A nanobody against the helical face of a DUF327 protein

A phenylalanine lay exposed on one helix of the target, a DUF327 domain-containing protein from Clostridia. A tyrosine, leucines and a valine extended the oily surface around it, with lysines and acidic residues nearby. All structures and binding effects described here came from a prediction model, and none was measured in a laboratory.

The target sequence was: MEIQRINSNTPVKRDKPSIGEKKSFAQSFSFAKEKKNDEQLKRMLDDIKKKGNRLAITKCYADVKSYKNMIKEYLESVLSYMYDVKKDISFWQTQYFITVDVIDNKLEELTQALLENQGENIDIASTIDEISGLIVDIYK

The starting nanobody was: EVQLVESGGGVVQPGGSLRLSCVASRIDFSESMMAWYRQTPGNQRDWLATINKEGNKFYADSVKGRFTVSRDNAKNTVYLQMNSLRPEDTALYYCRDWWTDYWGQGTLVTVSS

The predicted pose of the binder on its target:
Amino acid sequence: MEIQRINSNTPVKRDKPSIGEKKSFAQSFSFAKEKKNDEQLKRMLDDIKKKGNRLAITKCYADVKSYKNMIKEYLESVLSYMYDVKKDISFWQTQYFITVDVIDNKLEELTQALLENQGENIDIASTIDEISGLIVDIYK
Amino acid sequence: EVQLVESGGGVVQPGGSLRLSCVASRIDFSESMMAWYRQTPGNQRDWLATINKEGNKFYADSVKGRFTVSRDNAKNTVYLQMNSLRPEDTALYYCRDWWTDYWGQGTLVTVSS
């Protein structure tokens, strides 16, 4: 019985690929895949800002959860991008994870405020603006 | 719902080593981004190390070269091998899955002469 040694880097969902390994002929034609490029990351950031603006209006838990998930996906995409395209990220990655921890704490404040109906005790719009600033700073 | 159980903490002399374990349940561990943090009383928790689902490892400067994060997806376990321990490493150590909001109770590490 052979235990499959899986490549832990398989970001692809729709069609196949392996990471770090030159894939077949068709790969080079159809598919510059899944890794976000700079333009895609900026678009994800714009979508996060739109969701944040909606959350500031709706003040509901479902929008907080969606906002958190969009942010987490973006942050992971930025990390993967920087890891693959930069040669020396030692200083950047330390700042990245410190900043991610600050973002996470602020997201938890939002979540708790809305779950416990304490929205009036927190300035939701200001907190969203702070999160947006931190997210923008992470990719500079 | 999600459970994270840290273990392996204890008392050790400066320069010593410990291996922490964190068993996670009721998460999709193979898709997780697992991280280690530590906290001293009265302070915010500090990020130490992260291992993503692809096995890429990231470290804070304060522990780089001394600590090693690793994972065993078959056992739903993330590890932190801590070498060359210093009194400043005394803290309560937590693991976390970035994709969930759950924290464990932590495991205490005390480094004292």

Residues were numbered sequentially along each chain, without an antibody numbering scheme. At the outset, the binder's framework W47 and CDR2 residues T50 and F58 rested on that phenylalanine, target F97, while CDR3 lay near target K68, K72 and D104. Each trial was compared with the parent sequence, the best design up to that point.

Trial 1 made the replacements E54→R, N56→L, Y59→W and R96→E, and computed binding went down sharply. Binder R96 had formed a salt bridge with target D104, so glutamate there probably turned attraction into repulsion. N56 had also rested on target Y83. The variant had no reliable pose, leaving the cause uncertain.

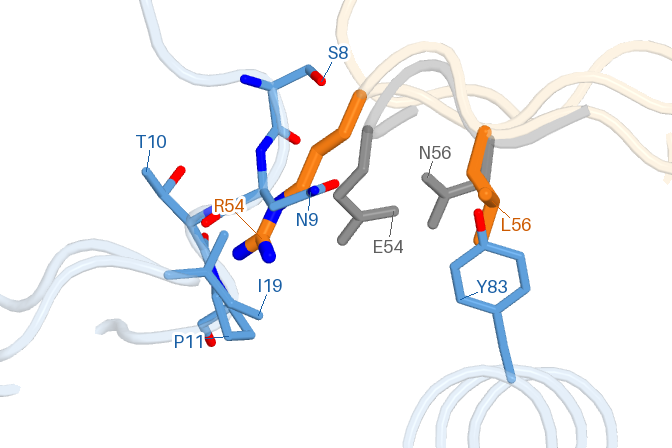
E54→R and N56→L are overlaid on the parent pose near target N9 and Y83, with old side chains gray, new ones orange and target residues blue. Dashes in these pictures mark polar contacts in a single prediction; a bond that most other predictions lack is treated as absent in the text.

Trial 2 paired Y59→S with R96→H and ranked far worse. Binder Y59 had only grazed target Q93 and T94, making R96 the likelier explanation. Histidine is shorter than arginine and mostly neutral, a poor substitute in the salt bridge to target D104. The model could not place this variant with confidence.

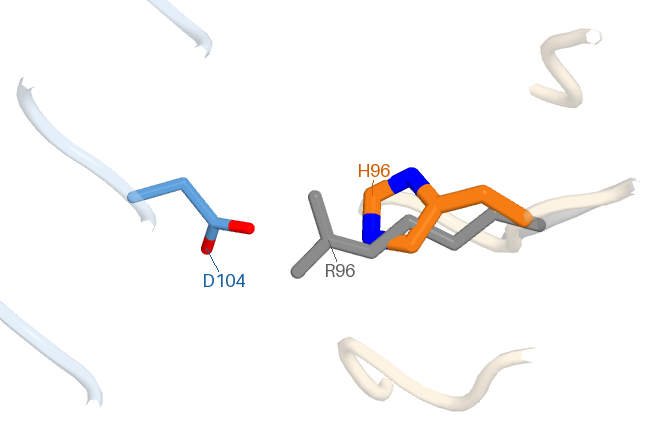
R96→H is overlaid on the parent pose beside target D104.

With T50→Y, G55→R, N56→L and Y59→R, trial 3 was much less likely to bind, by the model. The small binder T50 had sat against target F97, where a tyrosine may not have had room. G55 had made no lasting contact, though replacing glycine can strain a turn. No dependable pose emerged to separate these possibilities.

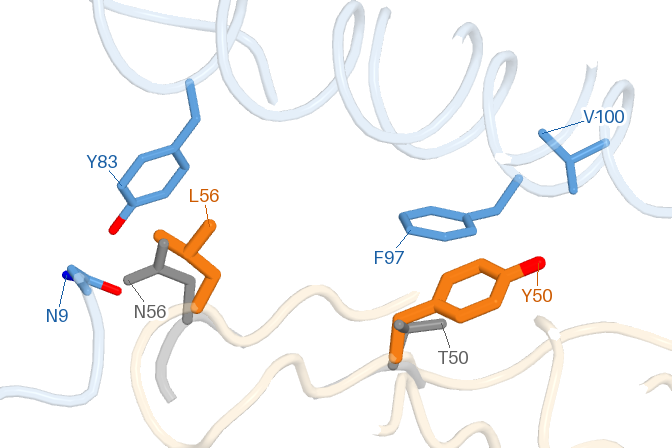
N56→L and T50→Y are overlaid on the parent pose near target Y83, F97 and V100.

Trial 4 combined Y59→Q, R96→P, W98→L and W99→Y, and computed binding fell a long way. Binder W98 had covered target K72, L75, V100 and D104, and W99 had hydrogen-bonded to E76. Shrinking both side chains while putting proline in place of the salt-bridging arginine plausibly disrupted CDR3, and the pose became uncertain.

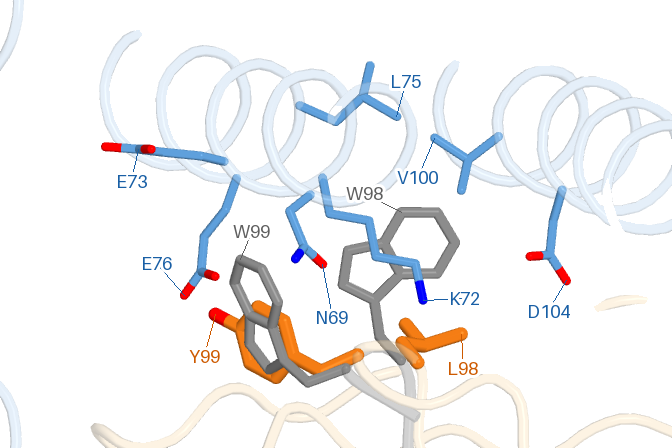
W98→L and W99→Y are overlaid on the parent pose among target K72, L75, E76 and V100.

In trial 5, E54→L and W99→E ranked far worse. Binder E54 had no persistent partner, but W99 had lain against target K72, E73 and E76. Glutamate offered less nonpolar surface and may have been repelled by the two acids, although there was no trustworthy pose to check.

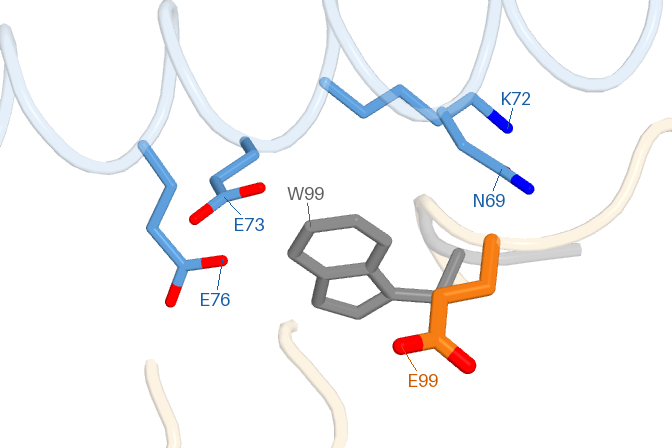
W99→E is overlaid on the parent pose by target K72, E73 and E76.

Trial 6 introduced T50→N and K53→D, and computed binding went down. Asparagine lacks the threonine methyl group that may have suited target F97, and binder K53 had brushed target E76, an unfavorable neighbor for aspartate. The placement was again unreliable, and the starting design remained the parent sequence.

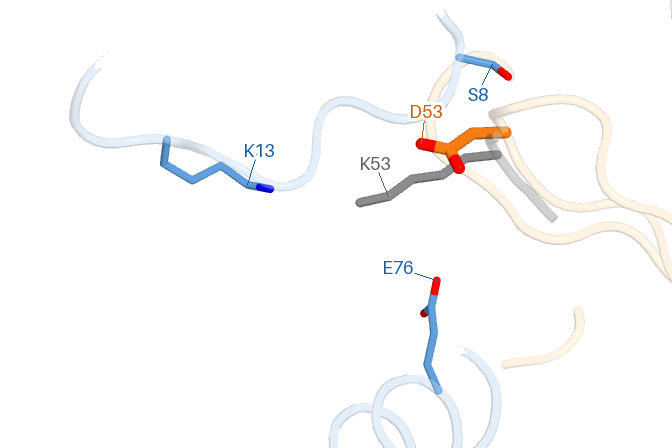
K53→D is overlaid on the parent pose near target S8, K13 and E76.

Trial 7 made W98→F and D101→S, and computed binding went up greatly. Binder F98 gave up the tryptophan's contacts with target K72, L75 and D104 and settled against F97 and V100, a good chemical match for a nonpolar ring. Binder D101 had bridged to target K68 and K72 but also sat near the like charges of D104 and E108. The neutral serine hydrogen-bonded to D104 instead.

Elsewhere, binder W47 reached target Q93, E54 hydrogen-bonded to target S80, and R96 gained a salt bridge to the target's own D101, while binder D61 lost its hydrogen bond to target T94. Neither replacement could be credited alone, and both entered the parent sequence.

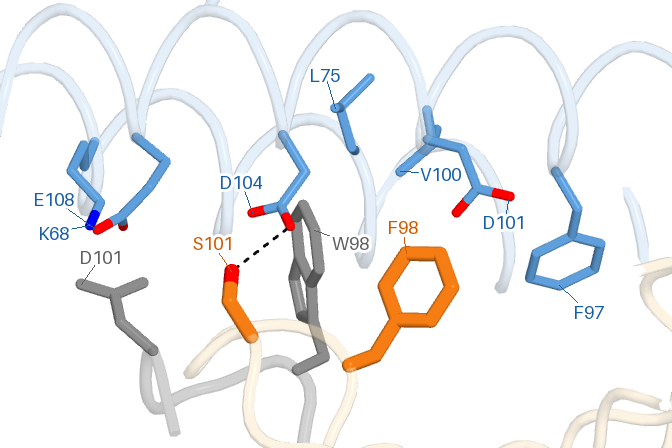
W98→F and D101→S are shown with target K68, F97, V100, D104 and E108.

Trial 8, with E54→D, N56→Q, Y59→L and W99→L, ranked better. Binder D54 traded the hydrogen bond to target S80 for a salt bridge with K35. Q56 stayed on target Y83 and added a hydrogen bond to D84. L59 kept the backbone hydrogen bond to target Q93 that Y59 had been making, a bond that needs no particular side chain.

The smaller L99 touched target K72 and D104, releasing L75, E76 and V100. As the pose shifted, binder F98 moved off target F97 onto L75 and E76, M33 reached E76, and R96 lost its bridge to target D101. Leucine may have made room for its neighbor's ring. All four replacements were carried forward.

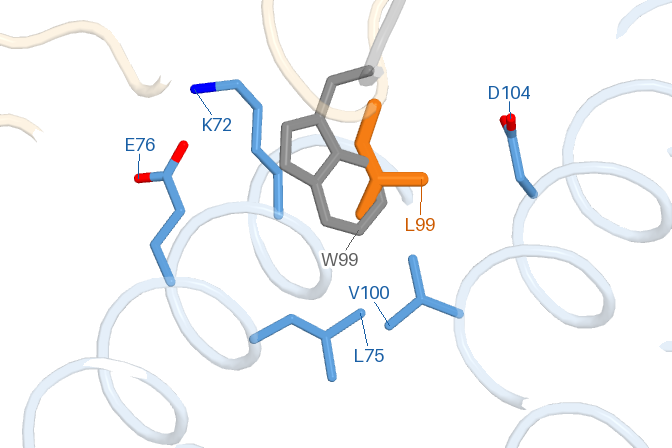
W99→L is shown with target K72, L75, E76, V100 and D104.

Trial 9 tested M33→K and F58→T, and the design became far less likely to bind, by the model. Binder F58 had spanned target L79, Y83, I89, Q93 and F97, much more than threonine could cover. Lysine at 33 also brought a charge toward oily target L79. Either could explain the absence of a settled pose.

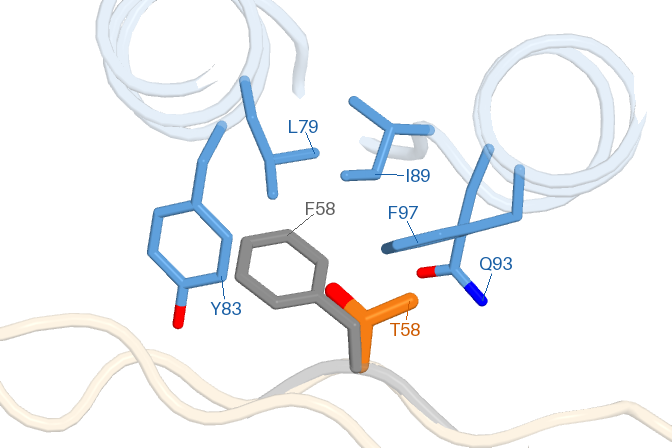
F58→T is overlaid on the parent pose among target L79, Y83, I89, Q93 and F97.

After T50→Q, K53→E, D54→K and S101→I in trial 10, computed binding dropped steeply and no reliable pose remained. Lysine at binder position 54 would have faced target K35, the aspartate's former partner. Glutamine may have crowded target F97, and isoleucine had little to offer the charged target K68 and E108.

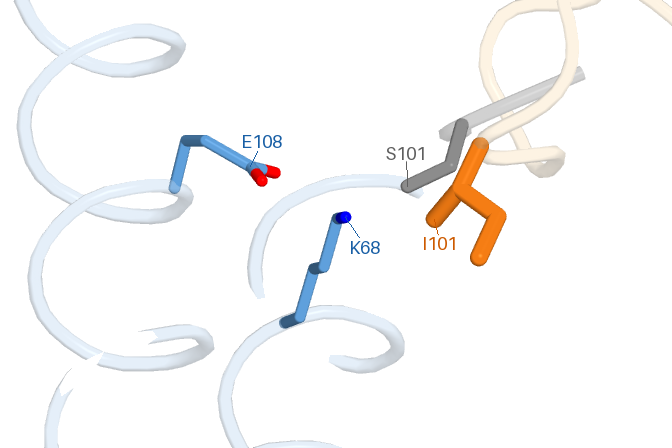
S101→I is overlaid on the parent pose near target K68 and E108.

Trial 11 joined Q56→A to F58→L and ranked far worse, with an uncertain pose. Alanine was probably too short to reach target Y83 and could not hydrogen-bond to D84 through its side chain. Leucine kept binder position 58 hydrophobic but lacked the flat ring that had lain against target Y83 and F97.

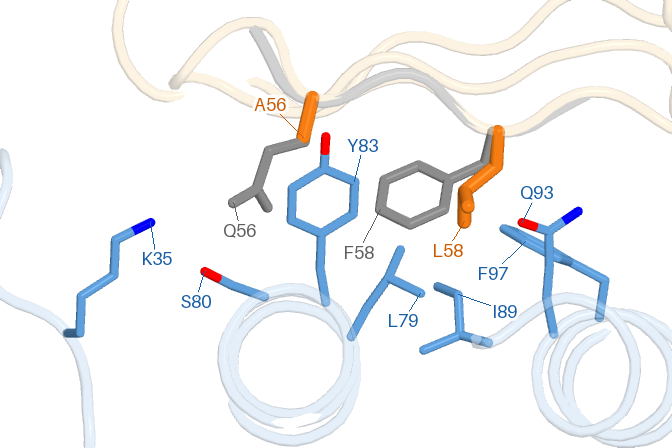
F58→L and Q56→A are overlaid on the parent pose near target L79, Y83 and F97.

Trial 12 restored two starting residues, Q56→N and S101→D, and was more likely to bind, by the model. Binder N56 held on to target Y83 but lost the bond to D84, and F58 left target I89. Where serine had by now only skimmed target K68 and E108, aspartate formed a salt bridge with K68, despite the nearby charge of E108.

Binder D97 also gained a bridge to target K72, though close to acidic E76, and the F98 backbone hydrogen-bonded to K72. Unlike in the starting design, binder D101 was clear of target D104, which suggested that its value depended on how the loop sat. This became the parent sequence.

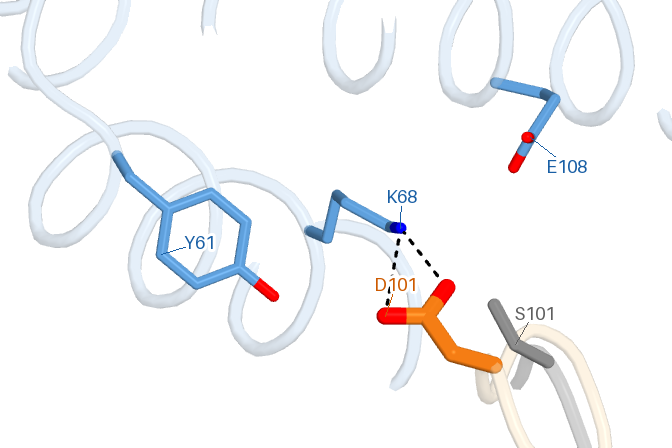
S101→D is shown with target Y61, K68 and E108.

Trial 13 brought F58→Y, F98→I, L99→I and D101→N, and computed binding went down heavily. The binder took a different pose, in which Y58 kept target L79 and Y83 but lost Q93 and F97. I98 touched F97 in place of L75, E76 and V100 and lost the backbone bond to K72. I99 stayed on K72 and made a backbone bond to D104, while neutral N101 lay against D104 without the K68 salt bridge. These losses together probably outweighed the new contacts.

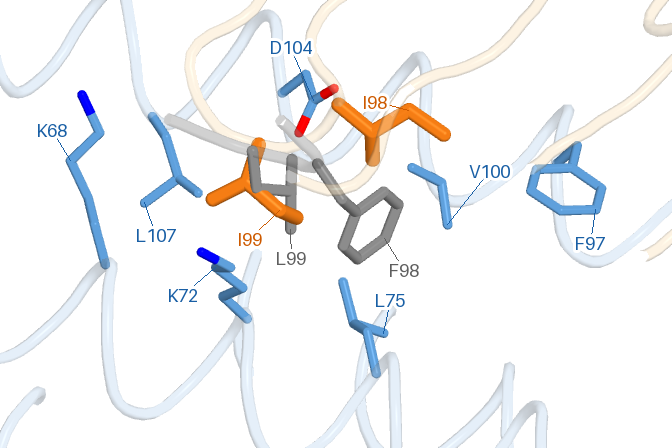
L99→I and F98→I are shown with target K72, L75, F97, V100 and D104.

For trial 14, F58→R and L99→I, the ranking was far worse and the pose doubtful. Arginine would have put a charge into the largely nonpolar patch of target L79, Y83 and F97. Isoleucine, branched near the backbone, may also have fitted less well against target K72.

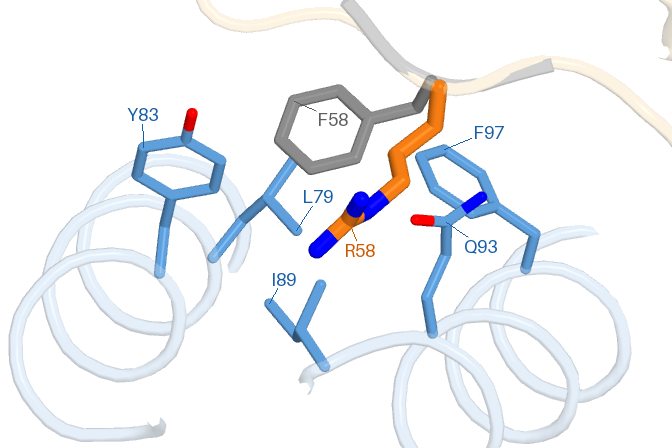
F58→R is overlaid on the parent pose by target L79, Y83, Q93 and F97.

Trial 15 used F58→M and R96→I and was much less likely to bind, by the model, which found no convincing placement. Methionine was oily but had no ring to lay on target Y83 and F97, and isoleucine could not form the salt bridge to target D104.

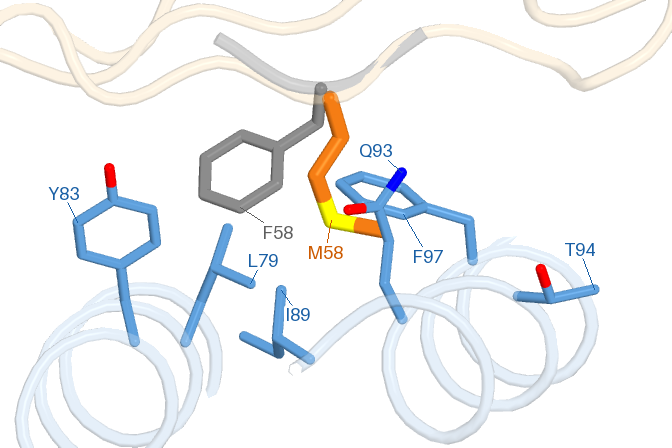
F58→M is overlaid on the parent pose by target L79, Y83, T94 and F97.

In trial 16, K53→P and L99→T sent computed binding far down, again without a secure pose. Binder K53 had no regular partner, so lost contacts did not explain any effect there, though proline may have distorted CDR2. Threonine offered less surface than leucine to target K72 and D104.

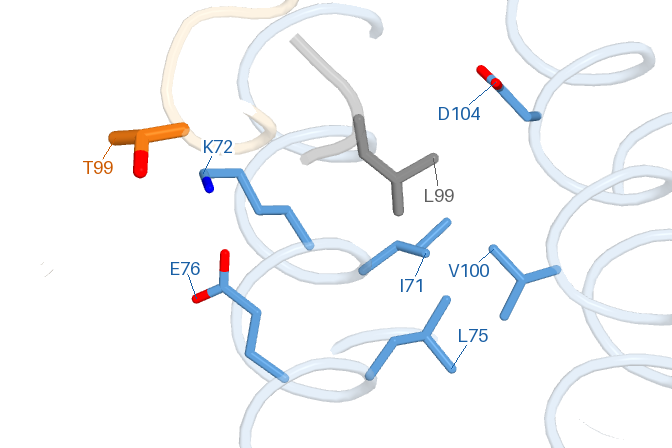
L99→T is overlaid on the parent pose near target K72, L75 and D104.

The best design overall came from trial 12. It ranked far better than the start, had a confidently predicted interface, and retained E54→D, Y59→L, W98→F and W99→L.

Its sequence was: EVQLVESGGGVVQPGGSLRLSCVASRIDFSESMMAWYRQTPGNQRDWLATINKDGNKFLADSVKGRFTVSRDNAKNTVYLQMNSLRPEDTALYYCRDFLTDYWGQGTLVTVSS

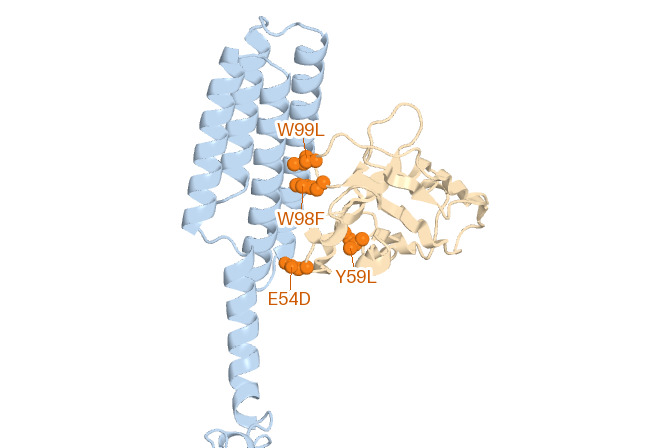
The final complex is shown with the target pale blue, the binder pale orange and side chains that differ from the start as orange spheres.

The predictions favored a binder with two phenylalanines at the interface: F58 on target L79, Y83, Q93 and F97, and F98 on target L75, E76 and V100. Binder W47 and a compact T50 supported the contact with target F97, while M33 covered L79, N56 rested on Y83 and L99 lay along K72. Around these, the model favored complementary charges, with binder R96 facing target D104, D97 facing K72 and, in the final pose, D101 facing K68.

Every variant that replaced binder F58, R96 or T50 ranked worse, although each carried other replacements too. The predictions therefore argued against altering the ring at 58, removing the arginine at 96 or enlarging position 50, and more tentatively against polar or β-branched side chains in place of L99.